How a nanobody meets a helical, partly charged surface

Some protein surfaces offer a binder two things at once: greasy patches that favor burying nonpolar side chains, and charged residues beside them that penalize careless burial. The target here, olivetolic acid cyclase from Cannabis sativa, poses this problem. It is a plant enzyme of the cannabinoid pathway.

Target sequence: MAVKHLIILKFKDEITEAQKEEFFKTYVNLVNIIPAMKDVYWGKDVTQKNKEEGYTHIVEVTFESVETIQDYIIHPAHVGFGDVYRSFWEKLLIFDYTPRK

The binder is a nanobody, a single antibody domain that reaches its target mainly through three loops, CDR1, CDR2 and CDR3.

Starting binder sequence: QVQLVEYGGGSVQAGGYLRLSCVASGSTSSILYNGWYRQAPGKERELVASISSSGITYYADSVKGRFTISRDNAKNTVYLQMNSLKPEDTAVYYCAAFVPGSTTGLYWGQGTQVTVSS

Numbering runs sequentially along each chain. The site is mostly helical. Target residues Leu30, Ile33, Pro76, Ala77, Val79 and Val84 give it nonpolar character, while target Glu22, Lys25 and Asp83 bring charge. In the starting model, the binder's CDR1 and CDR2 lie over the region from His75 to Val84, and CDR3 reaches the helix carrying Glu22 to Ile33.

Every structure and every effect on binding described here is computed, and none has been tested in the laboratory. Each trial alters the running best, and a variant replaces it only if it is predicted to be superior.

Problem: Binder Leu106, late in CDR3, rests its nonpolar side chain on target Ile33. What does L106G do, leaving no side chain there?

Solution: The replacement is predicted to be strongly deleterious, and the starting design remains the running best. The model gives no reliable placement for Gly106, so its contacts cannot be read. The likely reason is the loss of a nonpolar side chain facing a nonpolar residue.

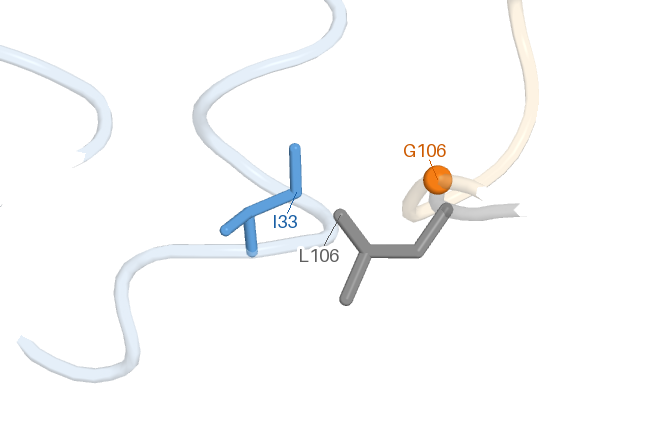
Close-up of L106G, with the old side chain in gray, the new one in orange and target residue Ile33 in blue. Dashes in these pictures mark polar contacts in a single prediction; the text follows the consensus of the predictions, so the two can differ.

Problem: Binder Pro100 in CDR3 lies against target Glu22, and Leu106 again covers Ile33. How does the loop respond to P100F/L106F, which puts an aromatic ring at both positions?

Solution: By the score the pair is far inferior, and it is not carried forward. Phe106 still covers Ile33, but Phe100 turns to target Val84 and Tyr85. The backbone hydrogen bonds from binder Gly101 to Thr26 and from Ser102 to Asn29 disappear. Perhaps two bulky rings disturb the loop, though the trial cannot say which matters more.

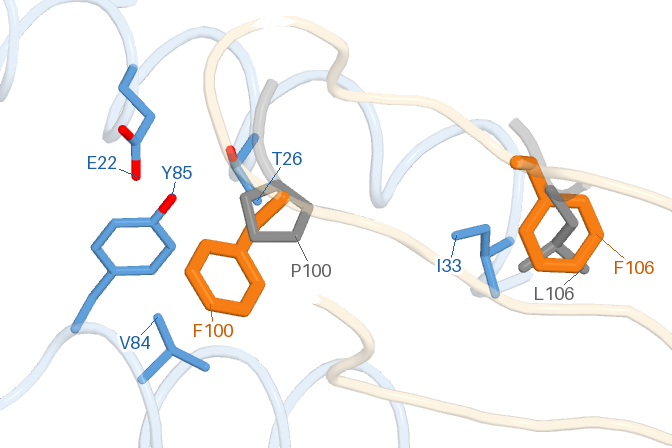
Close-up of P100F/L106F with target residues Glu22, Thr26, Ile33, Val84 and Tyr85.

Problem: Binder Tyr33 in CDR1 sits on target Ile33, His75, Pro76 and Ala77, a largely nonpolar group. What follows from Y33R, which brings a long, positively charged side chain?

Solution: Y33R is predicted to be deleterious, so the running best stands. Arg33 forms a salt bridge with target Glu22, but the whole binder takes up a different pose. A charged group probably suits the original nonpolar surroundings poorly, and one new ion pair does not make up for them.

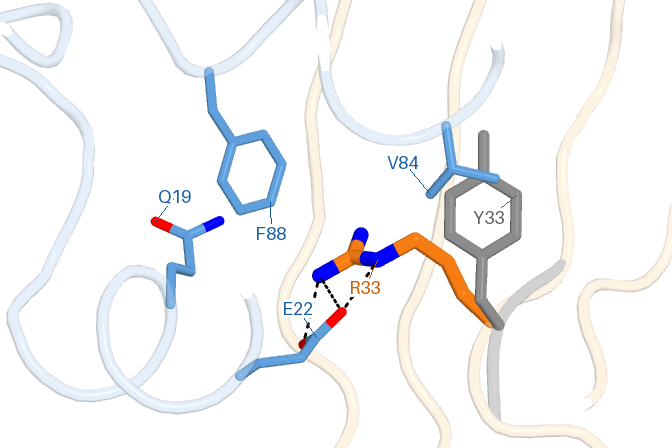
Close-up of Y33R, with the old binder laid onto the new pose, and target residues Gln19, Glu22, Val84 and Phe88.

Problem: Tyr33 can also be made smaller. Y33V/T57I does so while changing CDR2 residue Thr57, which only grazes target Pro76, to a nonpolar one. Is a smaller, greasier pair an advantage?

Solution: The prediction is strongly deleterious, and neither replacement is kept. No dependable pose emerges, so there are no new contacts to interpret. Valine may cover too little of the surface that tyrosine spans, but the effect of T57I cannot be separated out.

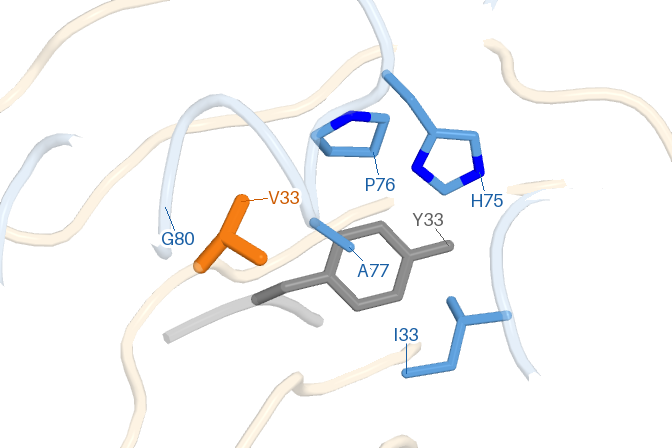
Close-up of Y33V with target residues Ile33, His75, Pro76, Ala77 and Gly80.

Problem: P100W/G105T returns to CDR3. Pro100 touches target Glu22, and Gly105 makes a backbone hydrogen bond to Asn29. Can the loop take a large aromatic ring at one position and a branched side chain at the other?

Solution: The pair is far inferior by the score, leaving the starting design in place. The model is too uncertain to show where Trp100 or Thr105 goes. Added bulk is a plausible cause, but the blame cannot be divided between the two.

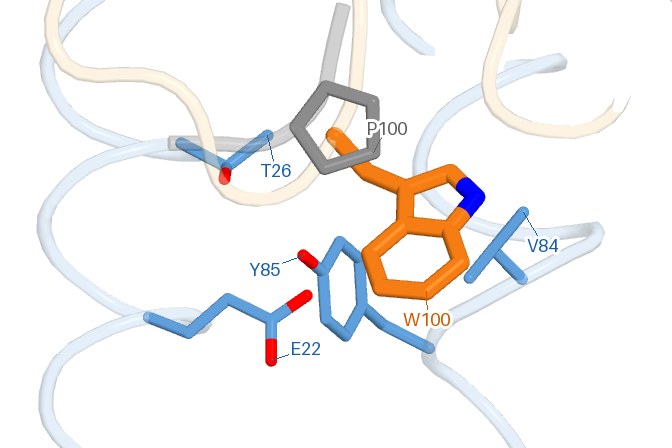
Close-up of P100W with target residues Glu22, Thr26, Val84 and Tyr85.

Problem: Binder Phe98 in CDR3 is surrounded by target Thr26, Asn29, Leu30, Ile33 and Ala77. Y33F/F98W enlarges that ring and removes the hydroxyl from Tyr33. Does keeping both positions aromatic preserve the fit?

Solution: It does not appear to: the pair is predicted to be strongly deleterious and is dropped. Neither new ring has a trustworthy position. Tryptophan may be too large for the space phenylalanine fills, though this remains a guess.

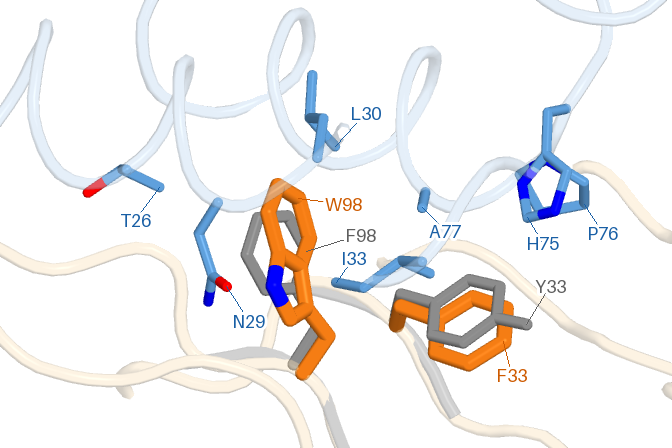
Close-up of Y33F/F98W, with the variant laid onto the earlier design's pose, and target residues Thr26, Asn29, Leu30, Ile33, His75, Pro76 and Ala77.

Problem: L32I/F98D keeps a nonpolar side chain at CDR1 residue 32, where leucine meets target Gly80 and Val84, but places a negative charge where Phe98 sits among mostly nonpolar neighbors. What is the net effect?

Solution: This variant is far inferior by the score, and the running best is unchanged. Its pose is unreliable at both positions. A charged aspartate in place of a buried ring is the likelier problem, but L32I is not tested alone.

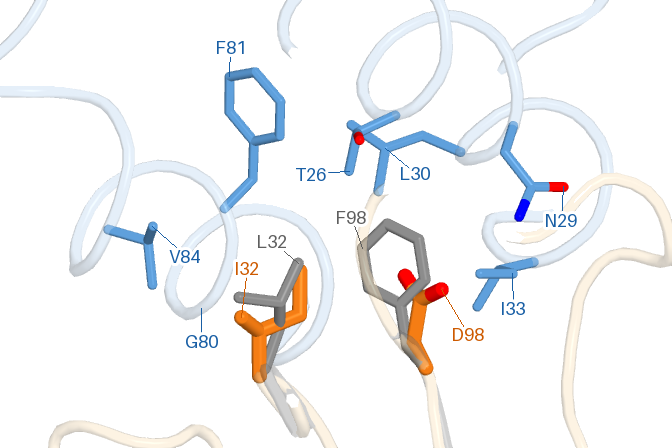
Close-up of L32I/F98D, with the variant laid onto the earlier design's pose, and target residues Thr26, Asn29, Leu30, Ile33, Gly80, Phe81 and Val84.

Problem: Binder Ser54 in CDR2 hydrogen-bonds to target Asp83 through both backbone and side chain. L32A/S54P gives it a ring with no hydroxyl, and trims Leu32 next to Gly80 and Val84. How much do these features matter together?

Solution: The loss is predicted to be large, so both replacements are set aside. The model cannot place either new residue with confidence. Less nonpolar cover and fewer polar groups near Asp83 would both fit the result, and nothing here separates them.

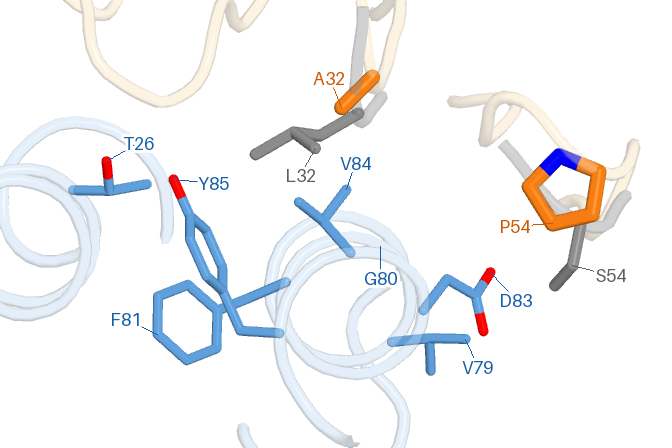
Close-up of L32A/S54P with target residues Thr26, Val79, Gly80, Phe81, Asp83, Val84 and Tyr85.

Problem: Binder Ile56 in CDR2 touches target Val79. What does I56F change, replacing a branched nonpolar side chain with a larger aromatic one?

Solution: I56F is predicted to be strongly beneficial and becomes the running best. Phe56 reaches target Ile74 and Pro76 as well as Val79, and the backbone of binder Thr104 gains a hydrogen bond to Asn29. The larger nonpolar surface is the probable reason.

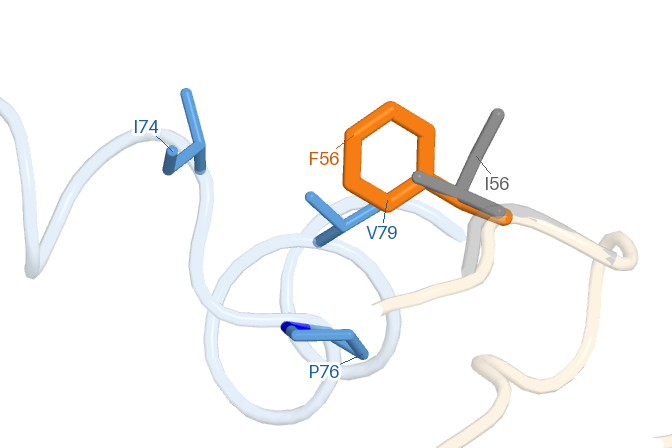
Close-up of I56F with target residues Ile74, Pro76 and Val79.

Problem: Binder Tyr58, also in CDR2, lies against target Pro76. Can Y58H, with a smaller and more polar ring, do the same job?

Solution: By the score it is far inferior, and I56F stays the running best. His58 still touches Pro76, but contacts elsewhere shift: Leu32 leaves Gly80, Phe98 leaves Ala77, and the Thr103 backbone loses its hydrogen bond to Asn32. The backbone of Gly101 gains one to Lys25. Histidine's greater polarity may suit Pro76 less well.

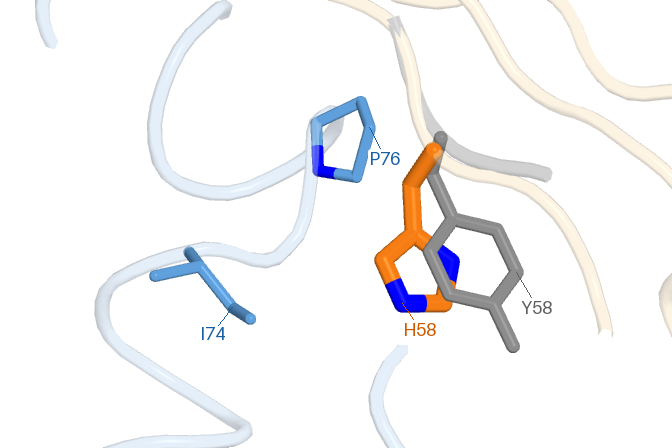
Close-up of Y58H with target residues Ile74 and Pro76.

Problem: P100R/T104D puts a positive charge beside target Glu22, where Pro100 sits, and a negative one at Thr104, whose backbone hydrogen-bonds to Asn29. What do two new charges do to CDR3?

Solution: The pair is predicted to be beneficial and is carried forward. Arg100 forms a salt bridge with Glu22, touches Val84 and hydrogen-bonds to Tyr85. Asp104 keeps only slight contact with Asn29 and Asn32. Opposite charges at Arg100 and Glu22 offer a sensible explanation, though the two replacements are not tested apart.

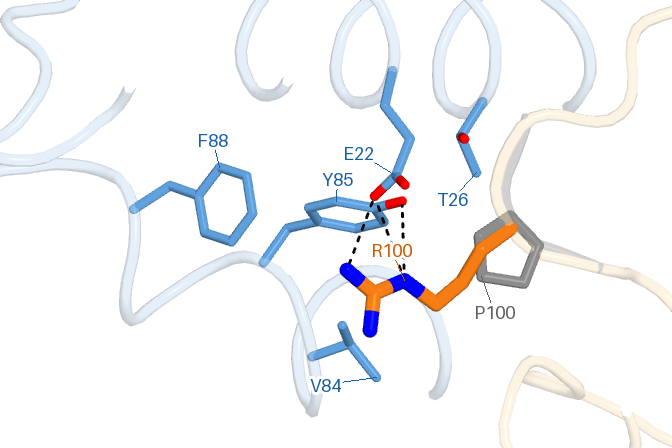
Close-up of P100R with target residues Glu22, Thr26, Val84, Tyr85 and Phe88.

Problem: In the running best, Phe56 covers target Pro76 and Val79, and Ser102 in CDR3 hydrogen-bonds to Asn29 through backbone and side chain. What does F56Q/S102H do to these contacts?

Solution: It is inferior by the score and goes no further. Gln56 has only a faint contact with Val79, and His102 keeps just the backbone bond. Tyr33 and Ser52 also lose contacts, although Leu47 gains Pro76 and Ser52 gains a hydrogen bond to Asp83. Swapping a nonpolar ring for an uncharged polar chain probably contributes.

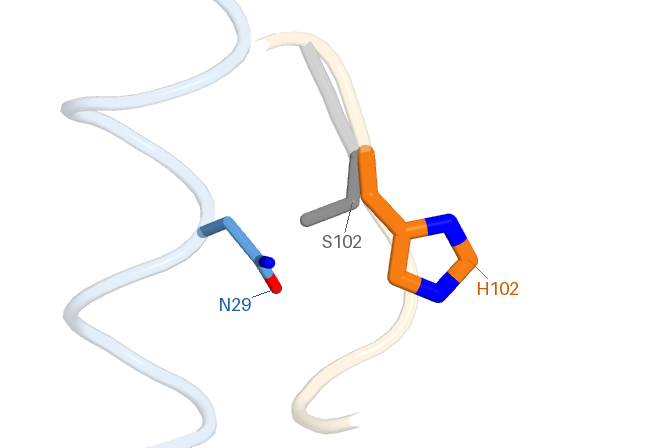
Close-up of S102H with target residue Asn29.

Problem: Phe98 still sits among target Thr26, Asn29, Leu30, Ile33 and Ala77. How does the binder fare with F98G, which removes the ring and changes nothing else?

Solution: F98G is predicted to be deleterious, and the running best holds. Gly98 has no lasting contact with the target. Leu32 also leaves Val84, and Ser102 loses its side-chain bond to Asn29, while Ser52 gains a hydrogen bond to Asp83. The lost nonpolar contact is the natural explanation.

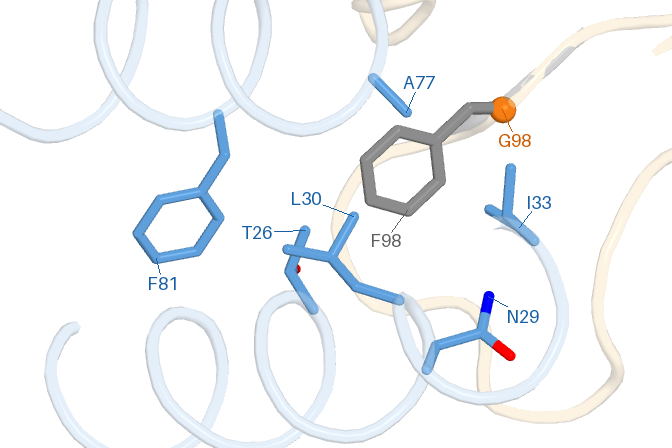
Close-up of F98G with target residues Thr26, Asn29, Leu30, Ile33, Ala77 and Phe81.

Problem: Ser54 hydrogen-bonds to target Asp83, and target Arg86 is nearby. Which neighbor dominates when S54E adds a negative charge?

Solution: The replacement is predicted to be strongly deleterious and is not kept. Glu54 does form a salt bridge with Arg86, but it also lies close to Asp83, which carries the same charge. That repulsion is the likely cost. Tyr33 and Ser52 lose nonpolar contacts too, even as Ser52 gains a hydrogen bond to Asp83.

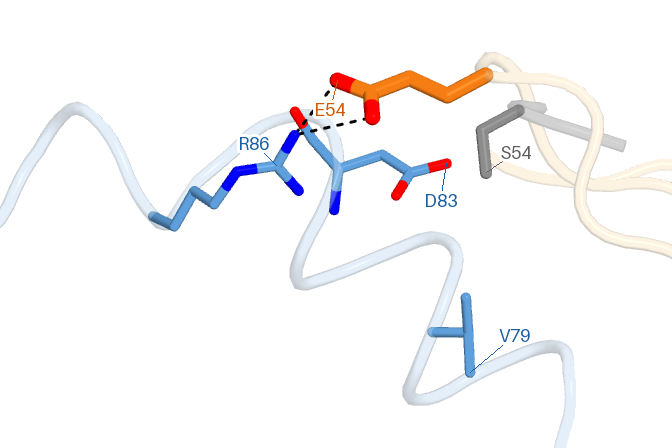
Close-up of S54E with target residues Val79, Asp83 and Arg86.

Problem: Y33L/F56K exchanges two aromatic rings. Tyr33 covers target His75, Pro76 and Ala77, and Phe56 covers Pro76 and Val79. What do a leucine and a positively charged lysine offer instead?

Solution: The pair is superior by the score and becomes the running best. Leu33 keeps Pro76 and Ala77, and Lys56 forms a salt bridge with Asp83. Leu32 gains Tyr85, Leu47 gains Pro76, and Ser52 trades nonpolar contacts for a hydrogen bond to Asp83. Charge pairing at Asp83 may explain the gain, but the share due to Y33L is unknown.

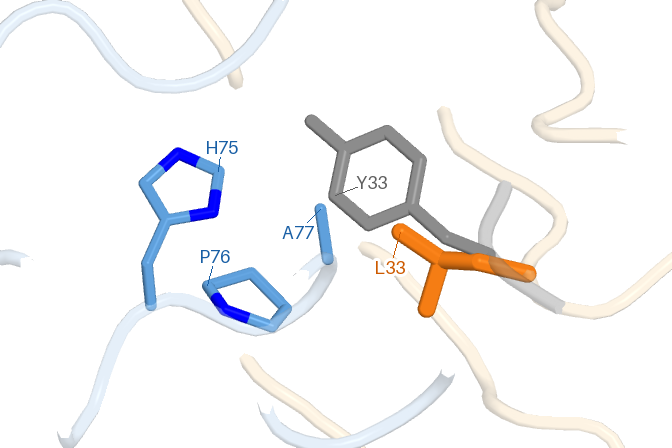
Close-up of Y33L with target residues His75, Pro76 and Ala77.

Problem: Binder Gly101 in CDR3 makes a backbone hydrogen bond to target Thr26. What does G101Y bring, adding a large aromatic side chain at this point?

Solution: G101Y is predicted to be deleterious, so it is not adopted. The backbone bond survives, and Tyr101 adds contacts with Glu22 and Lys25. The listed contacts therefore do not explain the result.

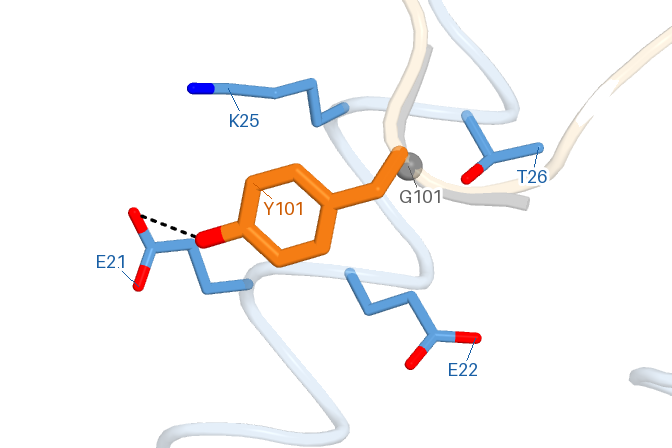
Close-up of G101Y with target residues Glu21, Glu22, Lys25 and Thr26.

The overall best is thus the design carrying Y33L, F56K, P100R and T104D, predicted to be far superior to the starting binder.

Final binder sequence: QVQLVEYGGGSVQAGGYLRLSCVASGSTSSILLNGWYRQAPGKERELVASISSSGKTYYADSVKGRFTISRDNAKNTVYLQMNSLKPEDTAVYYCAAFVRGSTDGLYWGQGTQVTVSS

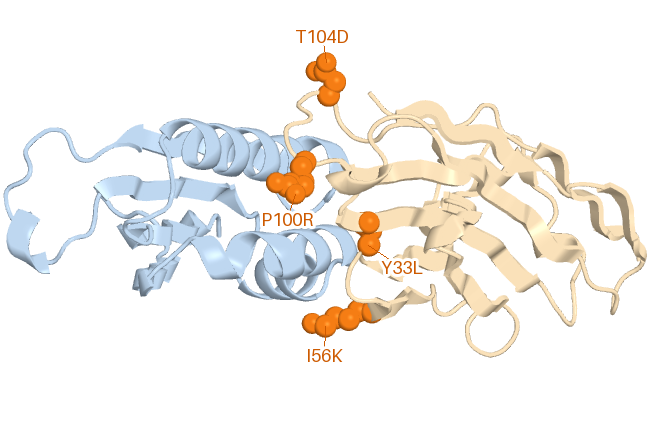
The whole final complex, with the target in pale blue, the binder in pale orange and the side chains that differ from the start as orange spheres.

What does this target want from a binder? The predictions favor nonpolar side chains at the center of the interface. Phe98 fills the patch around target Leu30, Ile33 and Ala77, and Leu106 covers Ile33; removing either side chain alone is costly. Position 33 favors a nonpolar residue of fair size over arginine, with leucine seen to succeed only alongside F56K. Tyr58 against Pro76 is better left alone than changed to histidine.

Around this core, charge should be matched. Position 56 gains from phenylalanine, and lysine facing Asp83 belongs to a still better pair, while glutamine appears in a losing one. Arginine at position 100 suits Glu22, though its benefit is not separated from T104D. Ser54 is best kept small and polar, since glutamate places like charge near Asp83. In CDR3, the backbone bonds of residues 101, 102 and 105 to Thr26 and Asn29 deserve protection, and added bulk at 101 is unfavorable even when its bond remains. The things to avoid are charge in the nonpolar patch, negative charge beside Asp83, and large aromatic rings at position 100, where both tested examples fail in company with a second replacement.